How does a small helical protein hold on to a sheet of mostly oily side chains? The target, a cupin type-2 domain-containing protein from the TACK group, presents aromatic and aliphatic residues on its strands, bordered by a few polar groups. A binder has to match both the shape and the chemistry of that surface.

Target sequence: MKALGELFNIFNKPEYVVRPGIRLRPIYYTDVFMVILFVIEDEVPLHRHLSIQFGLILDGEAIFKIGDREFKVSGNTFYYIPSNVEHSVKVLKKPLYALDFFIPPREDYMKYFKNRSSL

Starting binder: NERADELLEEFELMFEILAPLLRRMPEEDAEESIEIVAGAMVEILEEEGLVDEDTAEKLERVFVKFFRKVVAGKATERDVRDFRRRARRHLRRR

Folding the sequences together gives this model.
């Protein structure tokens, strides 16, 4: 496959702790979008952000709350979170591996792409 | 329109990142995911003022058709150029 000449093996990407139970690996970003692999042990609290988000569950099981709706998700489940819609995650089978795309890039995660000491 | 071209190129890259992941799932589930991604990308273009509601559905079908080829591993460089040309016909000039 020739599709992504710049895509790297995710096992070579550094992993950072965002907070207890939430880790991430910075995968790729451009001026338009950002790709992050999240590894979640227990939960992600209710929050919202300007960037739209869609993603794919690679492994694990969880309950996603998106707006007023809840969804049980597992491997190969694809989801979409519109801009500024509140959402939360409660992990049922840990760890949850979620590959997330943000459009535009999340400014609060940009440090993980640019910080050489935290690789 | 330079902004529109930049977004289309970035969306092409996103399609290629997603393609191997979507190949792991049953064809029906992959088809649903293709439609979700294409819809989200057209929504971004609408928010940017680059496509209006009247042509958004047509542009979404152009994205879906191209993304299907990418997911199937059948997209050629000619397919990419054809996608760009067809998509631009639905985008506003700025």
């Amino acid at each position: 496959m020739k599709a992504l000449g710049e895509l790297f093996n995710i096992f070579n990407k550094p992993e950072y702790v965002v907070r207890p139970g939430i880790r991430l690996r910075p995968i790729y970003y451009t001026d338009v979008f950002m790709v992050i692999l999240f590894v979640i042990e227990d939960e992600v609290p209710l929050h919202r952000h300007l960037s739209i988000q869609f993603g794919l569950i690679l492994d694990g099981e969880a309950i996603f709350k998106i707006g007023d709706r809840e969804f049980k998700v597992s491997g190969n489940t694809f989801y979409y979170i519109p801009s500024n819609v509140e959402h939360s995650v409660k992990v049922l089978k840990k760890p949850l591996y979620a590959l997330d795309f943000f459009i535009p890039p999340r400014e609060d995660y940009m440090k993980y792409f640019k910080n050489r000491s935290s690789l | 329109n330079e902004r529109a071209d930049e977004l289309l190129e970035e969306f092409e890259l996103m399609f290629e990142i997603l393609a191997p992941l979507l190949r792991r799932m049953p064809e029906e589930d992959a088809e649903e995911s293709i439609e979700i991604v294409a819809g989200a990308m057209v929504e971004i273009l609408e928010e940017e003022g680059l496509v209006d509601e009247d042509t958004a559905e047509k542009l979404e079908r152009v994205f879906v058709k191209f993304f299907r080829k990418v997911v199937a591993g059948k997209a050629t460089e000619r397919d990419v150029r054809d996608f760009r040309r067809r998509a631009r016909r639905h985008l506003r000039r700025r």

The binder's first two helices lie across target F33, F54, F78 and F101, and the loop between them reaches target N76. Each variant is made from the working design, the best so far, and compared with it. All structures and binding outcomes here are computed, not measured.

## Variant 1

Should M25A be considered a gain-of-binding variant?

Prediction: No, it loses a great deal of binding. Binder M25, in the loop, rests against target N76. With alanine, the complex cannot be modelled reliably, suggesting that this position needs a longer side chain. M25 stays.

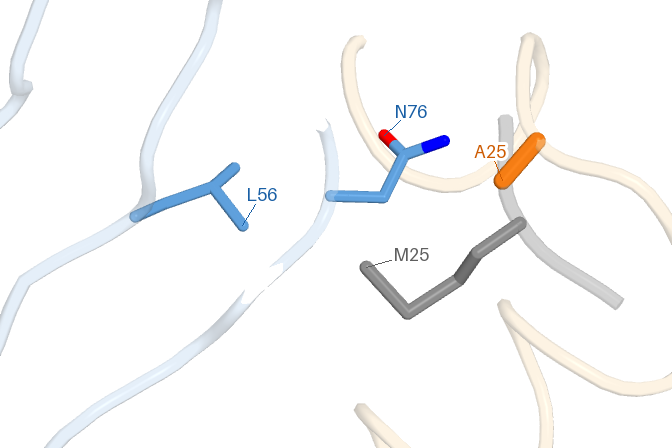
M25A near target L56 and N76, with the old side chain gray, the new one orange and target residues blue. Dashes in these pictures mark polar contacts in a single prediction; the description keeps to bonds found in a majority of the models.

## Variant 2

Would you expect S33A to help this binder engage the target?

Prediction: Yes, it should help greatly. Serine and alanine at this helix 2 position both touch target F78. Removing the hydroxyl probably suits the nonpolar ring, and alanine also favors helices. The gain comes although binder E16 leaves target L4 and binder E43 loses its hydrogen bond to target Y80. S33A enters the working design.

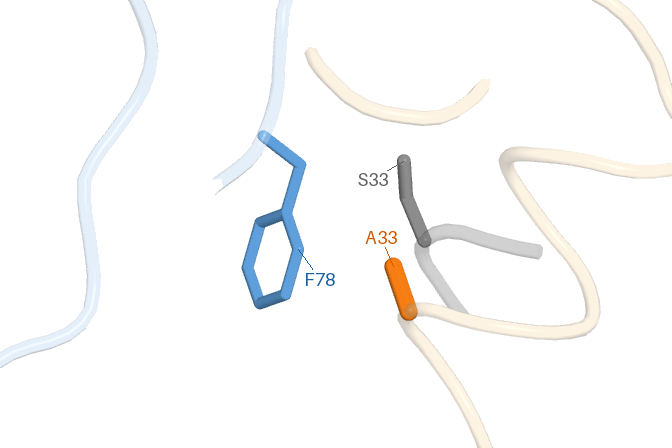
S33A beside target F78.

## Variant 3

Describe the binding consequence of F11Y+I17Y+A40W.

Prediction: Decline. The drop is steep, and no dependable binding arrangement emerges. In helix 1, F11 had grazed target V32 and I103, while I17 met target F33 and F101. In helix 2, A40 faced target F54 and Y80. Added bulk may crowd these spots, but no single edit can be blamed.

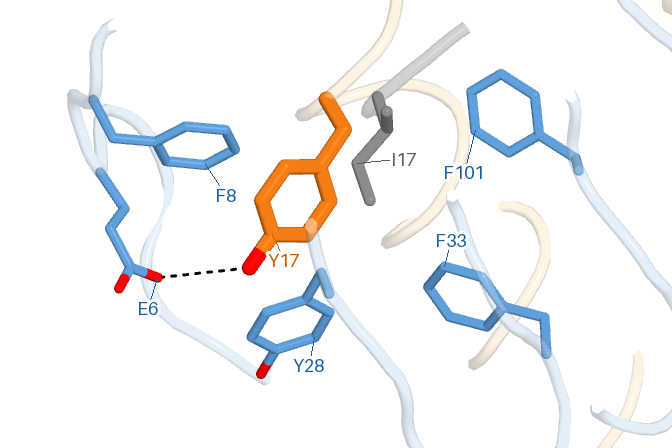
I17Y among target residues including Y28, F33 and F101.

## Variant 4

Does R24Q gain or lose affinity for the target?

Prediction: It loses affinity. At the end of helix 1, arginine and glutamine both merely brush target N76, and binder L21 gains a contact with target F8. These contacts do not explain the loss. R24 stays.

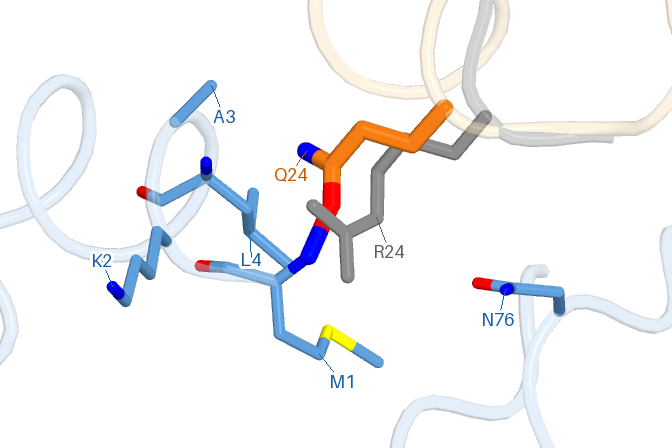
R24Q near target N76 and residues M1 to L4.

## Variant 5

Does E6R+M14L+I36M improve binding to the target?

Prediction: No, it makes binding much worse. In helix 1, R6 replaces a like-charge approach to target D31 with a salt bridge, but no longer lies against target V32. L14 keeps target F33, F101 and I103 while losing F54. In helix 2, M36 keeps target Y80 but loses F78, which binder L22 and M25 now meet. The lost packing may outweigh the gains, though the edits cannot be separated.

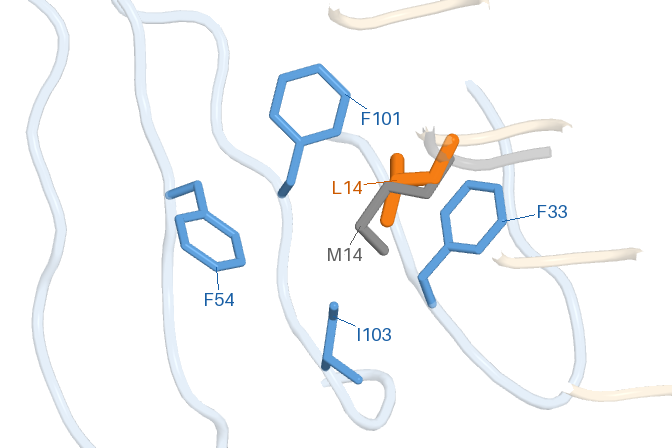
M14L with target F33, F54, F101 and I103.

## Variant 6

Does L7Y+R24E+A33K weaken or strengthen the binder's grip?

Prediction: It weakens it severely, leaving the binder's placement uncertain. Previously, binder L7 touched target V32, R24 skimmed target N76, and A33 sat against target F78. A long, charged lysine facing that ring is a plausible culprit, though the enlarged residue 7 or the reversed charge at 24 could contribute.

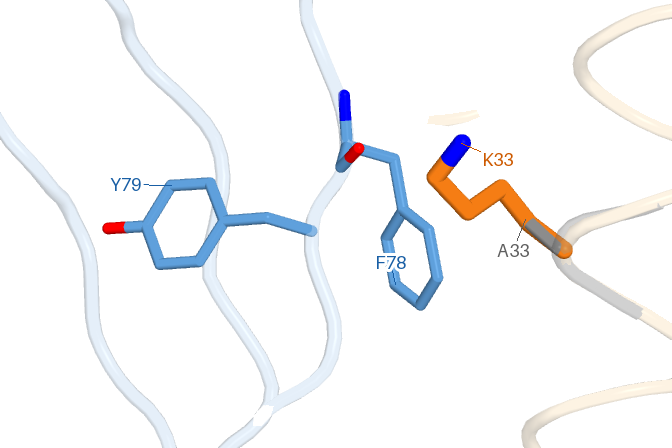
A33K near target F78 and Y79, with the variant overlaid on the earlier design's pose.

## Variant 7

Should E6Y be considered a gain-of-binding variant?

Prediction: No, binding is about neutral. Binder E6 touches target V32 and lies near the similarly charged target D31. Tyrosine contacts both and hydrogen-bonds to D31. The chemistry looks friendlier, so the repulsion at this edge probably costs little. E6 stays.

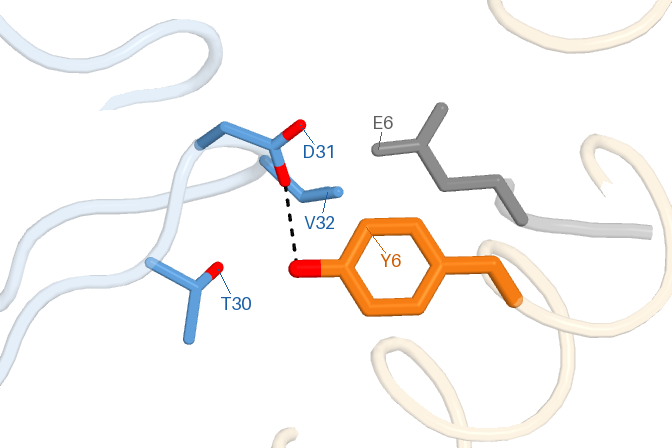
E6Y beside target T30, D31 and V32.

## Variant 8

Would you expect A33V to help this binder engage the target?

Prediction: No, it should hinder engagement badly. Valine, though larger, makes only glancing contact with target F78, and the binder shifts. Binder E6 and L7 leave target V32, and E10 leaves target F33. Binder R3 forms a salt bridge with target D31, while E10 hydrogen-bonds to its backbone and nears its negative charge. The branched side chain probably cannot fit where alanine does, so A33 stays.

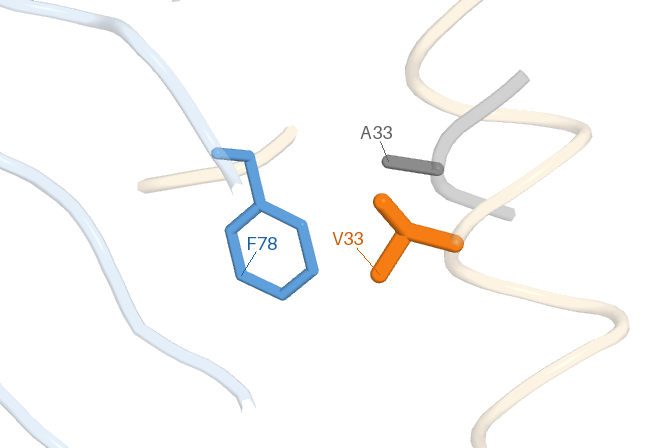
A33V beside target F78.

## Variant 9

Describe the binding consequence of M25T.

Prediction: Decline. The loss is large. In the working design, M25 lightly touches target L56, N76 and F78, and threonine retains only the first two. Binder E6, E10 and M14 also lose target V32, F33 and F54, respectively. Like alanine, threonine may be too short to support the loop.

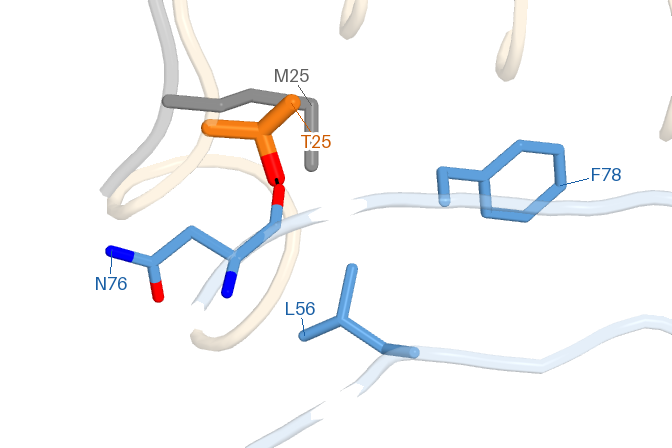
M25T with target L56, N76 and F78.

## Variant 10

Does L18Y gain or lose affinity for the target?

Prediction: It loses much of its affinity. L18, in helix 1, lies against target F101. Tyrosine keeps that contact and reaches target F78, while binder E6 loses target V32. A large ring with a hydroxyl may fit poorly in this oily space despite touching more of it. L18 stays.

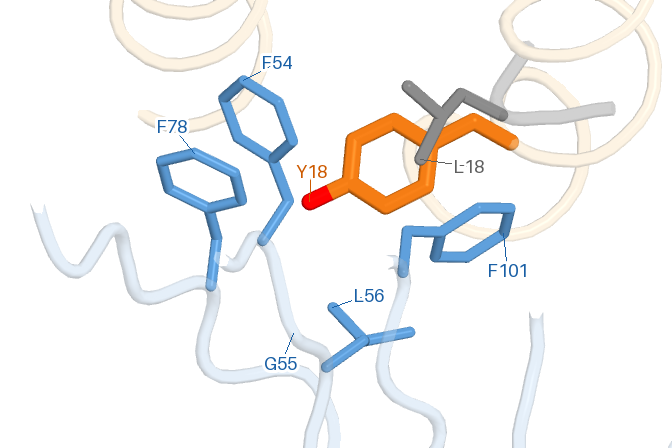
L18Y among target F54, L56, F78 and F101.

## Variant 11

Does R24M improve binding to the target?

Prediction: No, it makes binding far worse. Methionine settles against target N76, which arginine only grazes, and binder E6 loses target V32. Such small differences do not account for so large a drop. R24 again stays.

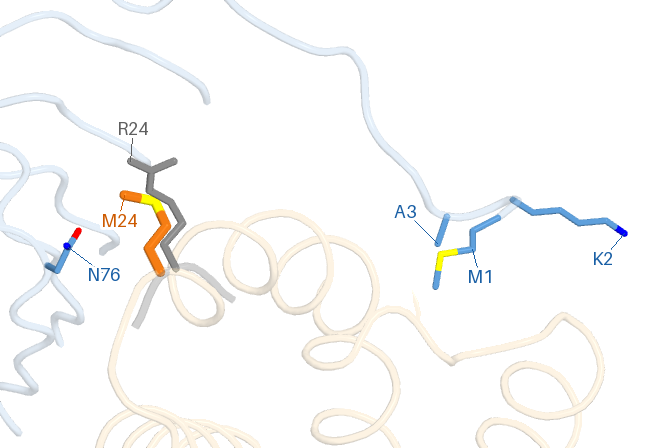
R24M near target N76 and residues M1 to A3.

## Variant 12

Does A33L weaken or strengthen the binder's grip?

Prediction: It weakens it sharply. Leucine extends beyond target F78 to F54 and Y80, but the binder moves much as it does with valine. Helix 1 loses the same contacts with target V32 and F33 and gains the same ones with target D31. Bulk at position 33 seems to pry the binder out of place.

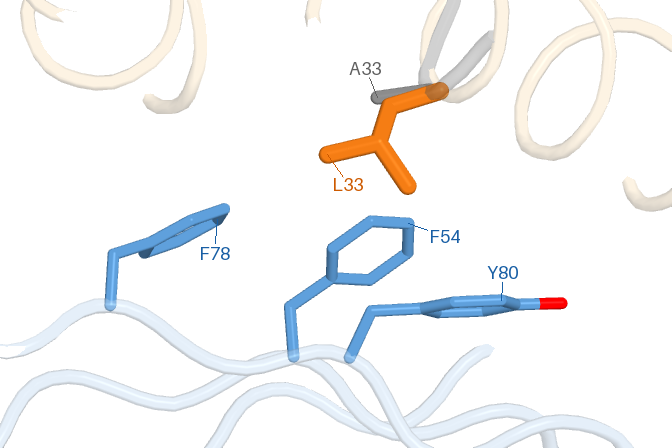
A33L with target F54, F78 and Y80, the old binder overlaid on the new pose.

## Variant 13

Should E6I+A33E+I44Y be considered a gain-of-binding variant?

Prediction: No, it loses binding heavily, and no credible complex is found. Binder E6 had bordered target D31 and V32, A33 had met target F78, and I44, in helix 2, had met target I103. Glutamate brings size and charge to a spot that appears tight and nonpolar, although its effect is not isolated.

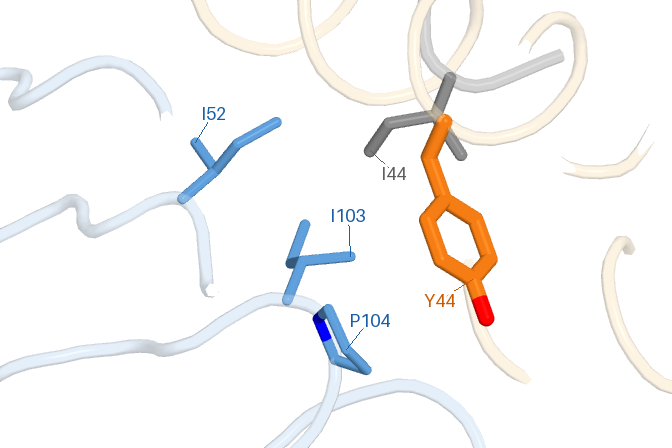
I44Y near target I52, I103 and P104.

## Variant 14

Would you expect L18D to help this binder engage the target?

Prediction: No, it should hinder engagement severely. Leucine covers target F101, whereas the aspartate variant cannot be placed with any assurance. Burying a carboxylate against an aromatic face is probably costly. Together with L18Y, this suggests that position 18 prefers a medium-sized nonpolar residue.

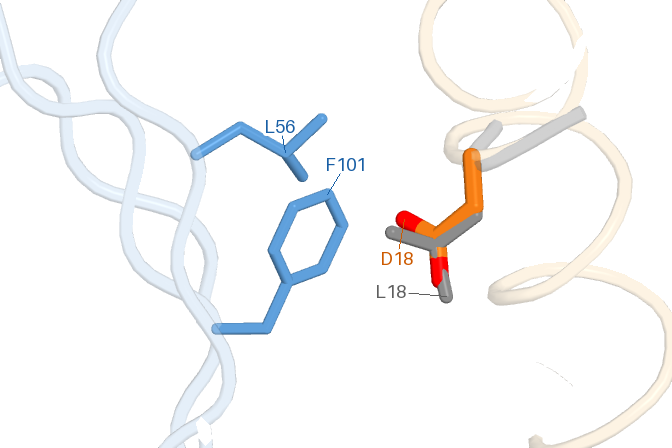
L18D near target L56 and F101, with the variant overlaid on the earlier design's pose.

## Variant 15

Describe the binding consequence of M14F+I34A+I36A.

Prediction: Decline. F14 keeps target F33, F101 and I103 but loses F54. Binder residue 34 has no consistent target contact in either form. A36 gives up target F78 and only skims target I52 and Y80. The binder shifts, with R3 and E10 engaging target D31, E6 and L7 leaving target V32, and E10 losing its hydrogen bond to target T30. Poorer packing at 14, 36 or both may be responsible.

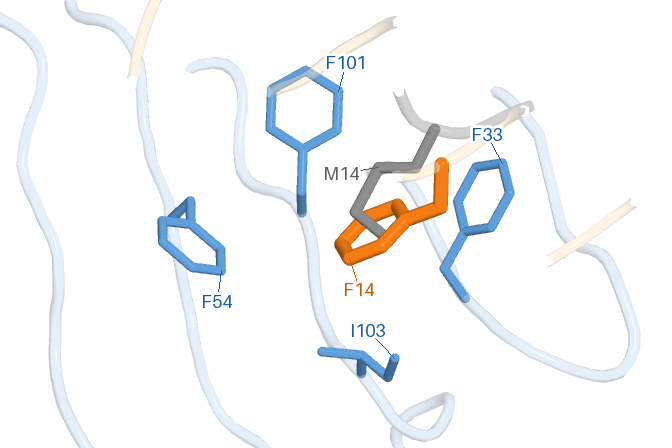
M14F with target F33, F54, F101 and I103.

## Variant 16

Does L21M+M25I+V37Q gain or lose affinity for the target?

Prediction: It loses affinity drastically, with no trustworthy bound arrangement. Binder L21, in helix 1, had contacted target L56, L99 and F101, and M25 had brushed target L56, N76 and F78. V37, in helix 2, had met target F54 and F78. A polar glutamine between those rings may be unfavorable, but the other edits could share the blame.

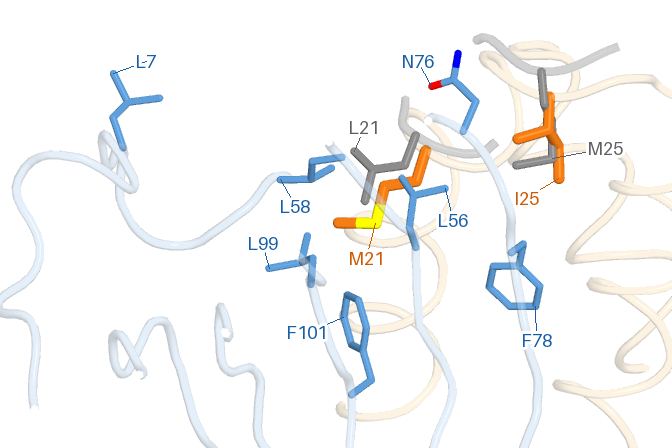
L21M+M25I among target residues including L56, N76, F78, L99 and F101.

## Variant 17

Does E10D+M25L+L45F improve binding to the target?

Prediction: Yes. In helix 1, the shorter D10 preserves the hydrogen bond to target T30 and the contacts with target V32 and F33. L25 sits firmly against target L56 and N76, which methionine touched lightly, though it no longer brushes F78. Residue 45, in helix 2, has no regular target contact before or after, and binder F11 now rests on target I103. Snugger loop packing may contribute, but no edit is tested alone. All three enter the working design.

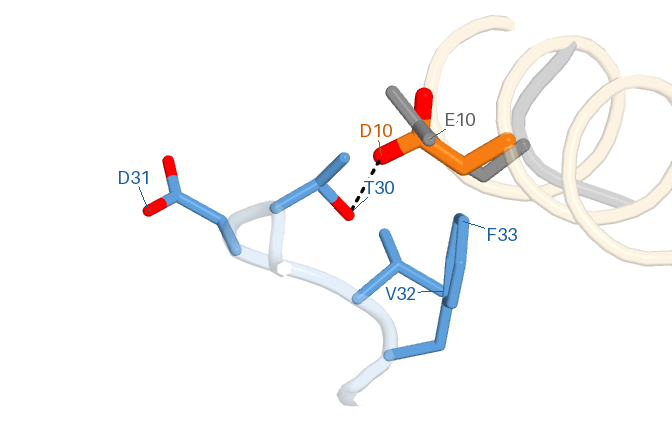
E10D beside target T30, D31, V32 and F33.

## Variant 18

Does R24A weaken or strengthen the binder's grip?

Prediction: Neither, the grip is essentially unchanged. Alanine, like arginine, makes only faint contact with target N76. The positive charge therefore seems dispensable in this working design, which leaves the earlier losses with glutamine and methionine unexplained. R24 stays.

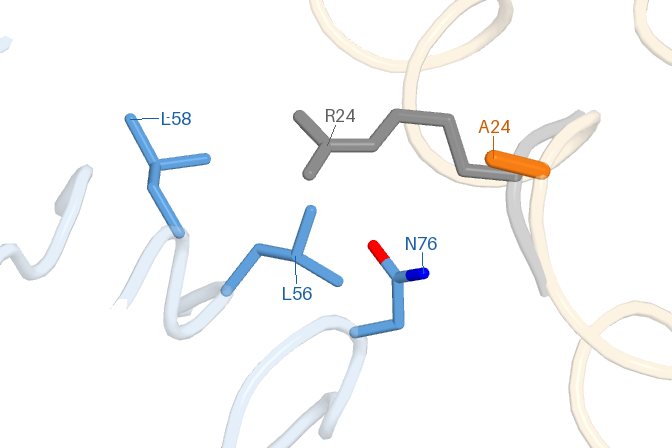
R24A near target L56, L58 and N76.

## What this target wants

The best design is variant 17, carrying E10D+M25L+S33A+L45F. It is predicted to bind far better than the starting binder, with a confidently modelled interface.

Final binder: NERADELLEDFELMFEILAPLLRRLPEEDAEEAIEIVAGAMVEIFEEEGLVDEDTAEKLERVFVKFFRKVVAGKATERDVRDFRRRARRHLRRR

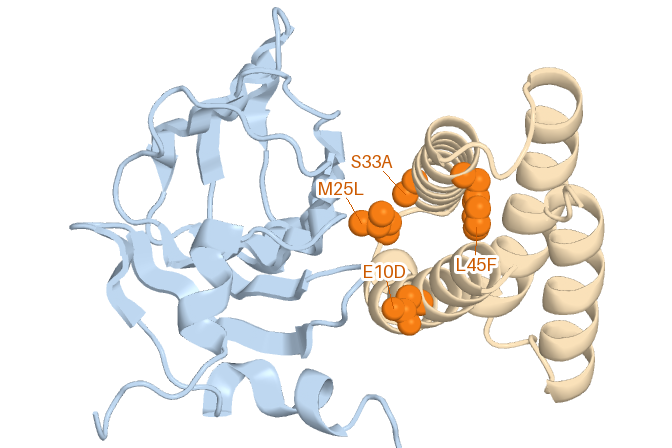
The final complex, with the target pale blue, the binder pale orange and side chains that differ from the start as orange spheres.

The predictions favor a closely fitted nonpolar surface. Binder M14, I17, L18 and L21 together cover target F33, F54, L56, F101 and I103, while binder I36, V37 and A40 meet target F54, F78 and Y80. Binder L7, F11 and I44 extend the patch over target V32 and I103. At the polar edge, an acidic residue at binder position 10 hydrogen-bonds to target T30.

The clearest preferences are for tiny, nonpolar alanine at binder position 33, leucine at 18, and leucine or methionine at 25. Those at 14, 17, 21, 36, 37 and 40 are less certain, since they rest on combined edits.

The predictions argue against anything larger than alanine at 33, aspartate or tyrosine at 18, short side chains at 25, and glutamine or methionine at 24. New polar contacts with target D31 bring no predicted gain in these variants, so the nonpolar fit deserves priority.